Designing a nanobody against a DUF4258 domain-containing protein

The target is a bacterial DUF4258 domain-containing protein: MGEFEFSRHAFKRAVERNISEIEIRAAGAHARIIEDYPDDKYSPSCLLLGFTEQRRPLHLQVSCADSALVKIITLYEPDSNKWIDSSRRR

The starting nanobody, numbered sequentially along the chain: QVQLQESGGGLVQAGGSLRLSCAASGNTDSIFAMGWYRQAPGKEREFVAAIIGRRITKYADSVKGRFTISRDNAKNTVYLQMNSLKPEDTAVYYCASNLYTYWGQGTQVTVSS

Modelled complex:
Amino acid sequence: MGEFEFSRHAFKRAVERNISEIEIRAAGAHARIIEDYPDDKYSPSCLLLGFTEQRRPLHLQVSCADSALVKIITLYEPDSNKWIDSSRRR
Amino acid sequence: QVQLQESGGGLVQAGGSLRLSCAASGNTDSIFAMGWYRQAPGKEREFVAAIIGRRITKYADSVKGRFTISRDNAKNTVYLQMNSLKPEDTAVYYCASNLYTYWGQGTQVTVSS
């Protein structure tokens, strides 16, 4: 399927953080927007919260792709010291 | 858990306009992106337009300036306003959401010369 794109940064992050494509698809299937970044220097983007099937929380920063719905700009598992319920900044 | 239903297709003369709608139902709180694809007979499905959130949009080069995608926040409905239609716009138009997790059944657009 592969109908989303990765930035070079996001691909490197996925490898470094051991976040698989299966986990990304699961988190993205039912993700919700938790922050908007309309003034991003290179392109407008937003931050999503989703969960893998094992309930691992993931943040996905996304924008539009050239020929697909979604480009993933960066991703990570949210730090519980910085986030309440993985969705609100402390 | 999300269903997508397209509507608004039909027959129109070249130069005319149509407005497609894609209504989402079910667990719609989890929809962050919606978009349109189209497939003409004998051709591969091609990207048309996408919207992420309320206003992050992208268009295929072939429809820029003629098509506009928009989203009604209150109804979880996405629209595709299609102006200056050409015979080559004839296709089945599909709505999709998120990472292509959900697809509609399609709506036929036929543009006669």

Every structure and every effect on binding described here comes from computation, with no experiment behind it.

1. What does R54S do in the binder's CDR2, where the arginine only grazes target D36? The mutant comes out level with the starting design in the prediction. Serine makes no lasting contact, and although binder Y100 and W103 pick up contacts with the target's first few residues, nothing is gained overall. The arginine seems dispensable, and the start remains the running best.

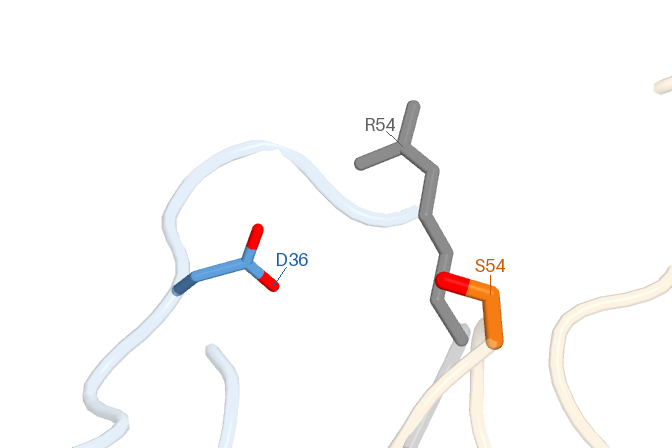
R54S near target D36, with the old side chain in gray, the new one in orange and the target in blue. Only one of the repeated predictions is pictured each time, with dashes for its possible hydrogen bonds; the text goes by what most predictions agree on, which may be fewer bonds.

2. F32, in CDR1, lies against target A31, I33, L48, V62 and V70, so how does F32H fare? It comes out behind in the prediction. Histidine retains only I33 and L48 of those five, probably because a smaller, more polar ring covers this hydrophobic patch poorly.

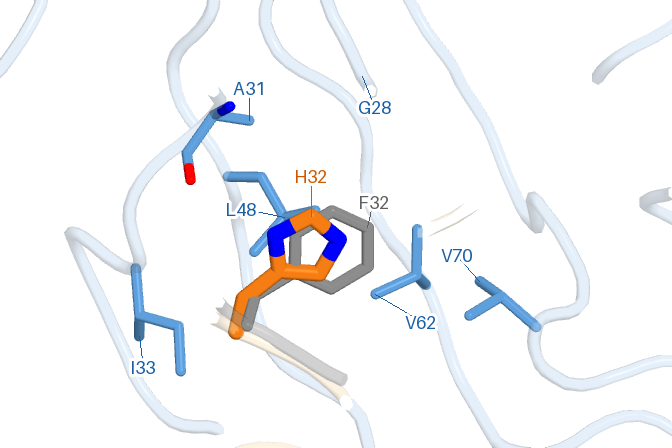
F32H among target A31, I33, L48, V62 and V70.

3. What follows from S97G in CDR3, where serine just brushes target L69? The prediction is about the same. Glycine has no steady partner, while binder Y100 gains contacts with target G2, E3 and F4 to no net benefit. Serine stays, though it appears to contribute little.

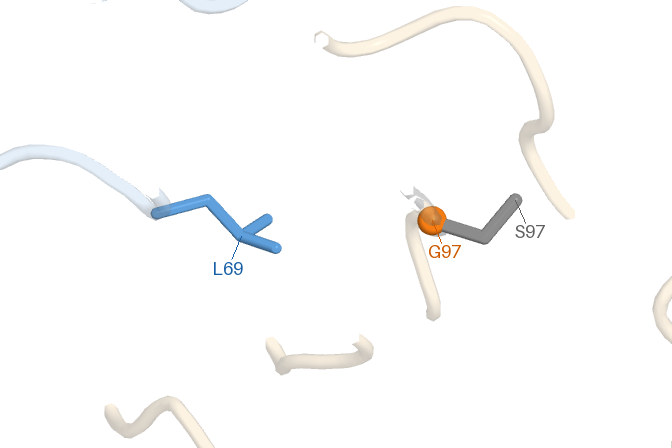
S97G beside target L69.

4. S30, in CDR1, rests on target H30; does S30L change anything? This mutant draws level with the running best in the prediction and is not kept. Leucine rests on the same histidine, which suggests that extra hydrophobic bulk buys little here.

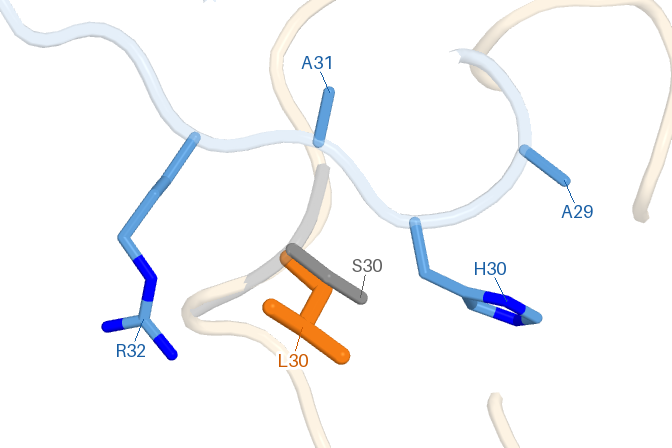
S30L with target A29 through R32.

5. What about S30I and F32I together, replacing the serine on target H30 and the phenylalanine on the hydrophobic patch? The pair comes out behind in the prediction. The model cannot place this binder reliably, so there are no contacts to interpret. Losing the aromatic ring is a plausible cause, but neither substitution is tested alone.

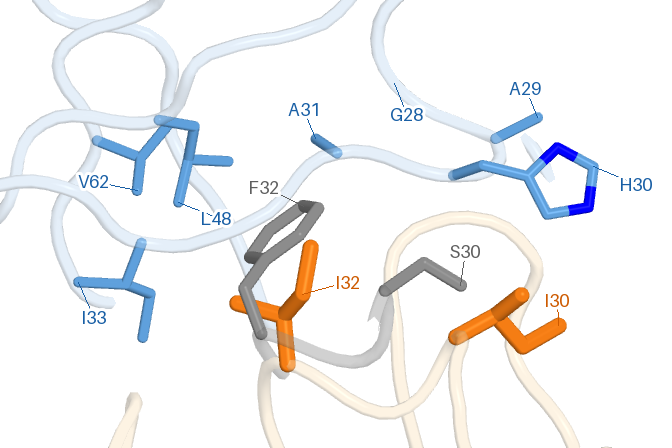
S30I and F32I near target H30, A31, I33, L48 and V62.

6. How does the binder respond to F32W, on that same patch, combined with Y102V, at a CDR3 tyrosine with no steady target contact? In the prediction it comes out ahead, and both substitutions enter the running best. Tryptophan lies against target G28, A31, I33, L48 and V70 and hydrogen-bonds to the G28 backbone, while V102 still has no steady partner. A larger ring with a hydrogen-bond donor is an appealing explanation, but the two effects cannot be separated.

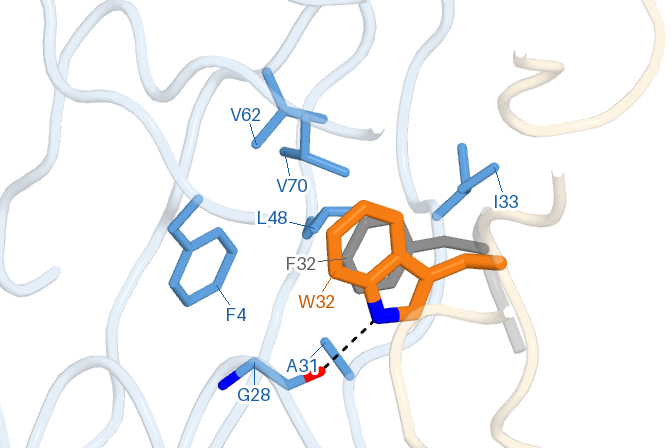
F32W among target G28, A31, I33, L48, V62 and V70.

7. Back at the serine resting on target H30, what does S30N bring? The mutant comes out ahead in the prediction and becomes the running best. Asparagine keeps the contact and adds a hydrogen bond to the H30 backbone, and binder W103 now meets target M1. The amide probably offers a polar link that neither serine nor leucine makes.

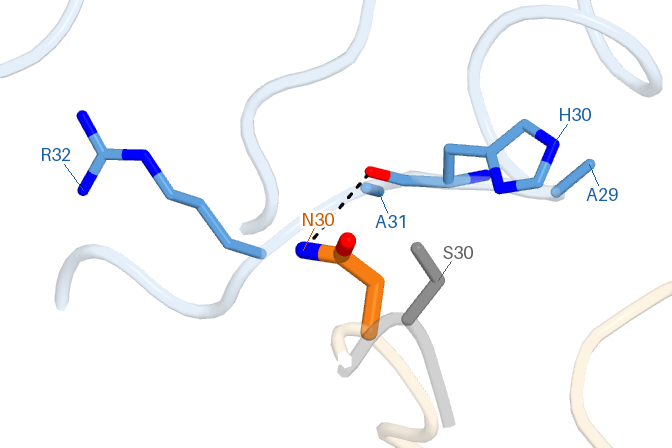
S30N with target A29 through R32.

8. W32 now covers target G28, A31, I33, L48, V62 and V70 and bonds to the G28 backbone, so what happens with W32N? The prediction puts it far behind. Asparagine finds a hydrogen bond to the A31 backbone but lies against only I33 and L48. One polar link apparently cannot replace broad hydrophobic coverage.

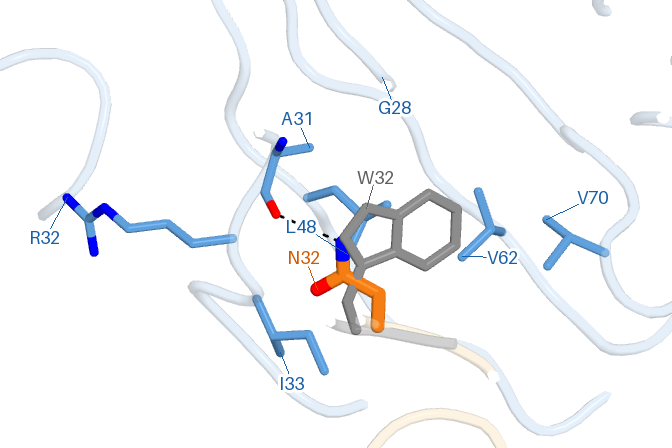
W32N facing target G28, A31, I33, L48, V62 and V70.

9. Does N27E matter, at a CDR1 asparagine that hardly reaches target H30? It comes out neither ahead nor behind in the prediction, and N27 stays. Glutamate is just as marginal a neighbor of H30, so the added charge seems to find no useful partner.

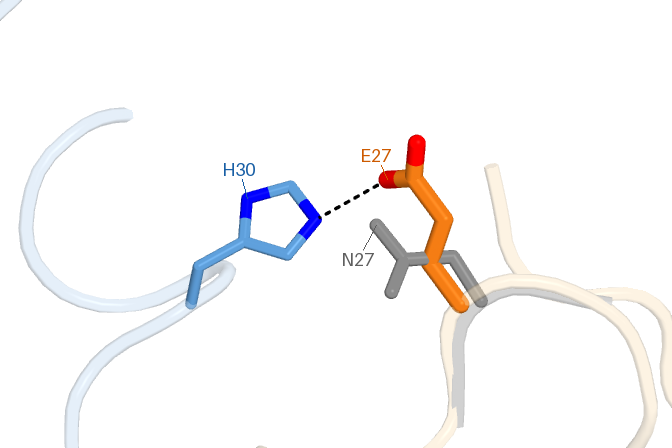
N27E near target H30.

10. In the running best, Y100 of CDR3 rests on target A29 and hydrogen-bonds to its backbone; what comes of Y100D? This one comes out ahead in the prediction and is carried forward. The binder shifts its pose, and aspartate touches target M1 and G2 and bonds to their backbone. Binder I56 and K58 gain contacts with target C64 and A65, while binder Y37, F47 and A50 lose links to target S67 and L69. A carboxylate suits the exposed backbone donors at the start of a chain, though the rearrangement as a whole may share the credit.

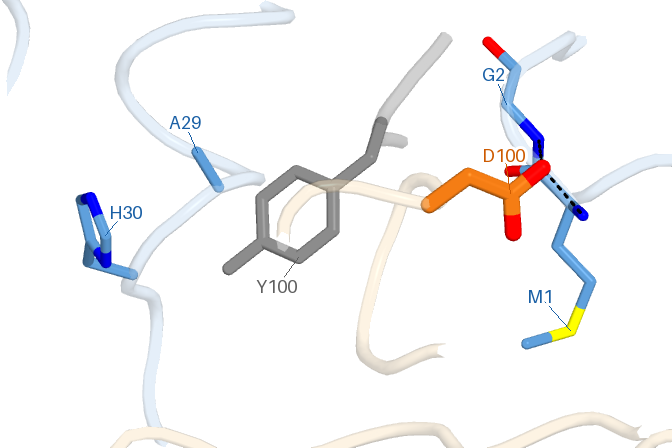
Y100D with target M1, G2, A29 and H30.

11. G35, at the end of CDR1, has no steady contact with the target, so what does G35T do? Ahead in the prediction, this mutant becomes the running best. Threonine lies against target M1 and hydrogen-bonds to its backbone. A small polar side chain probably fills space that glycine leaves open beside the target's first residue.

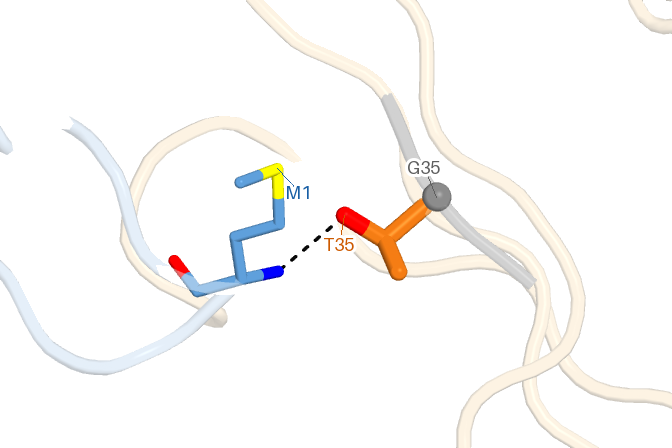
G35T beside target M1.

12. How does L99T fare, given that this CDR3 leucine lies against target R25, G28 and V70? It comes out far behind in the prediction. Threonine touches target G2 and F4 instead, binder T35 loses its hydrogen bond to target M1, and binder F47 and A50 lose contacts too. Leucine's longer hydrophobic reach likely helps seat the neighboring interface as well as itself.

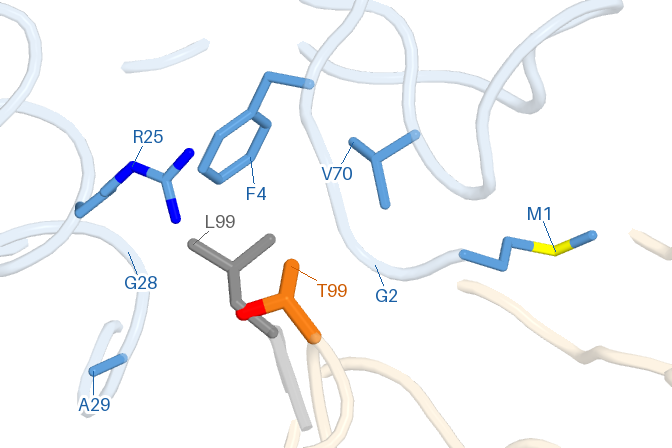
L99T among target M1, G2, F4, R25, G28 and V70.

13. What does G53L do in CDR2, where glycine only skims target I33? The mutant comes out behind in the prediction, despite new contacts. Leucine reaches target C46 and V62, and binder R55 forms a salt bridge with target D36, but binder W32 gives up target G28 and V62 while gaining F4. The added bulk may push the tryptophan off its preferred seat.

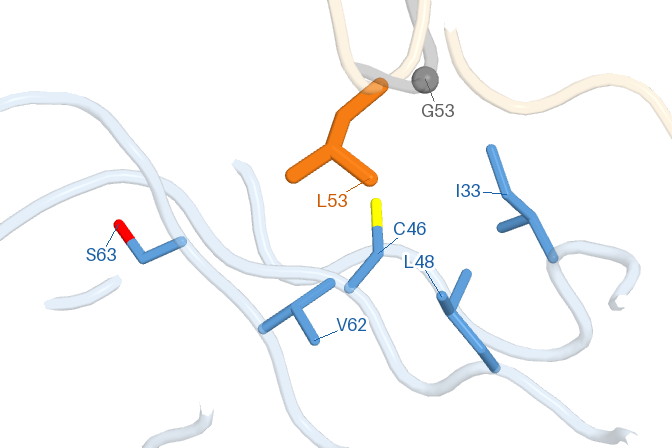
G53L near target I33, C46, L48, V62 and S63.

14. D29, in CDR1, lightly touches target A31 and R32, and D100 bonds to the backbone of target M1 and G2; what happens with D29F and D100G together? The prediction places the pair far behind. Phenylalanine lies against target R32, glycine has no steady contact, and binder T35 and Y37 both lose hydrogen bonds to target M1. A loosened hold on the start of the target chain could explain this, but either substitution may be responsible.

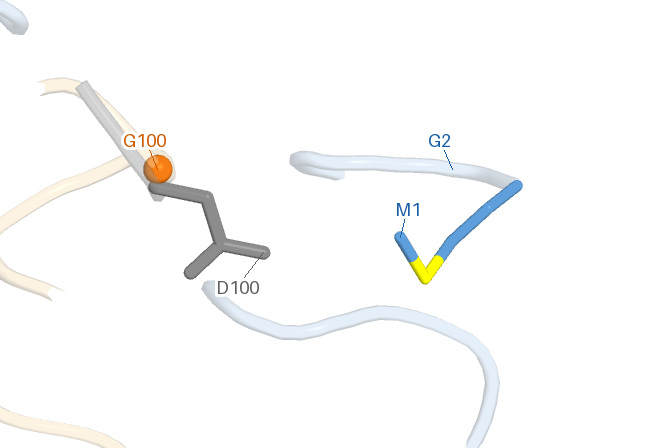
D100G beside target M1 and G2.

15. And what of D29G alone, at that aspartate on the fringe of target A31 and R32? It comes out far behind in the prediction. Glycine still grazes R32, but binder T35 loses its hydrogen bond to target M1, and binder A50 and L99 lose contact with target M1 and R25, respectively. The aspartate's own faint contacts do not explain so large an effect; it may help hold CDR1 in shape.

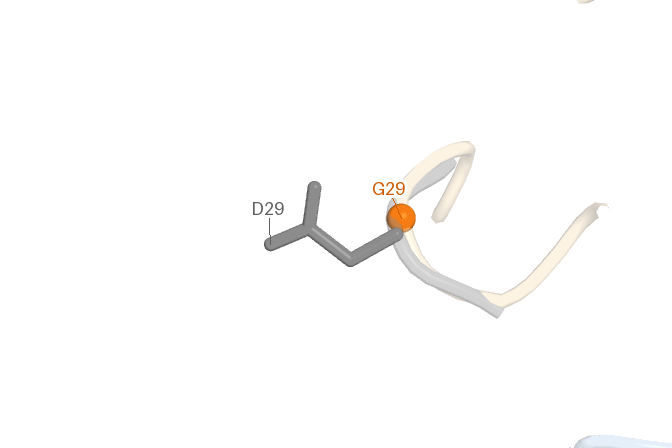
D29G, with no target residue near enough to be drawn.

16. N30 rests on target H30 and bonds to its backbone, so what does N30S, restoring the original serine, do in the present design? Serine comes out behind in the prediction. It still touches H30 but lacks the hydrogen bond, and binder I56 and L99 lose contact with target S63 and R25, respectively. This supports the idea that the amide's bond is useful, even after the shift in pose.

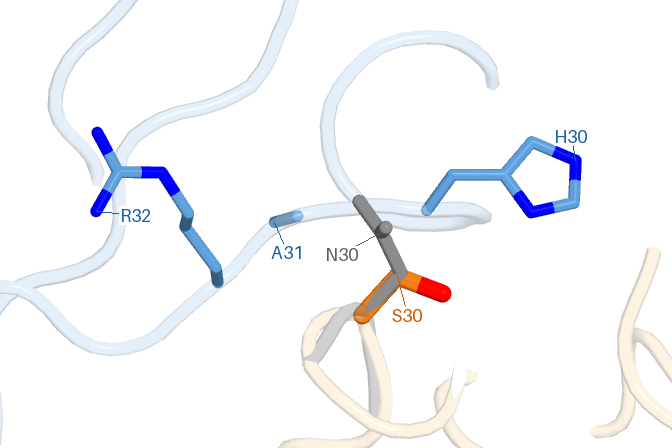
N30S with target H30, A31 and R32.

17. What results from W32Y with I52H, changing both the tryptophan on the hydrophobic patch and the CDR2 isoleucine against target S63 and C64? In the prediction this mutant comes out far behind. No trustworthy arrangement of the complex emerges. Both substitutions put more polar side chains at packing positions, which may be the trouble, but the blame cannot be divided.

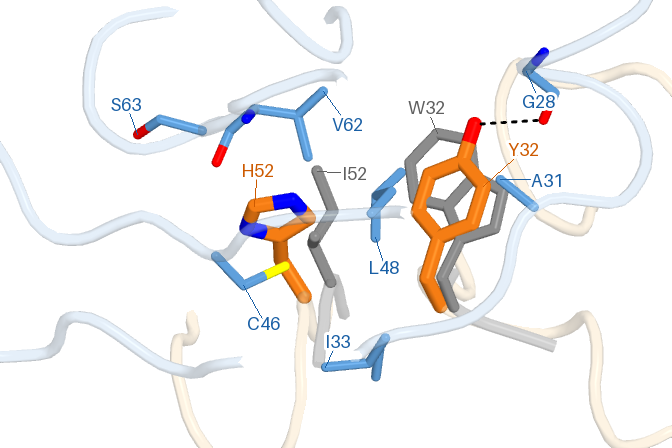
W32Y and I52H near target G28, A31, I33, C46, L48, V62 and S63.

The best design overall is the mutant from trial 11, carrying S30N, F32W, G35T, Y100D and Y102V. It comes out far ahead of the start in the prediction, with a confidently modelled interface.

Its sequence is: QVQLQESGGGLVQAGGSLRLSCAASGNTDNIWAMTWYRQAPGKEREFVAAIIGRRITKYADSVKGRFTISRDNAKNTVYLQMNSLKPEDTAVYYCASNLDTVWGQGTQVTVSS

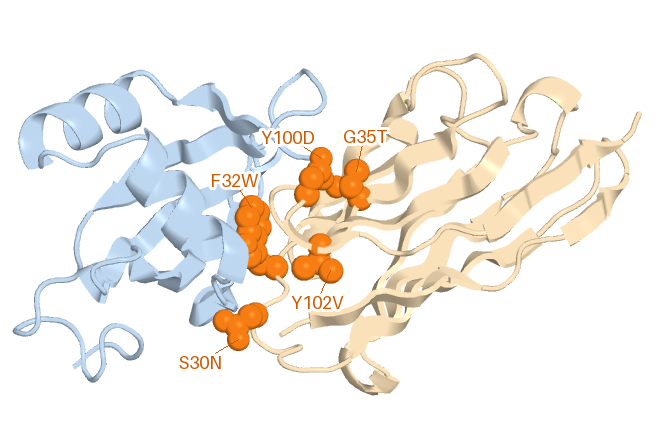
The final complex, with the target in pale blue, the binder in pale orange and the side chains that differ from the start as orange spheres.

What, then, does this target want from a binder? The predictions favor a large hydrophobic aromatic at binder position 32, tryptophan in the best design, over target A31, I33, L48, V62 and V70, and a leucine at 99 against target R25, G28 and V70. Around these they favor short polar side chains that reach the target's backbone: asparagine at 30 for target H30, threonine at 35 for target M1, and aspartate at 100 for target M1 and G2. Those last two rely on the very start of the target sequence, which could look different if this domain belongs to a longer chain. Binder I52, I56 and K58 complete the modelled interface around target S63 to S67.

The predictions argue against smaller, more polar residues at binder positions 32 and 99, against bulk in place of G53, and against removing D29, however little of the target it touches.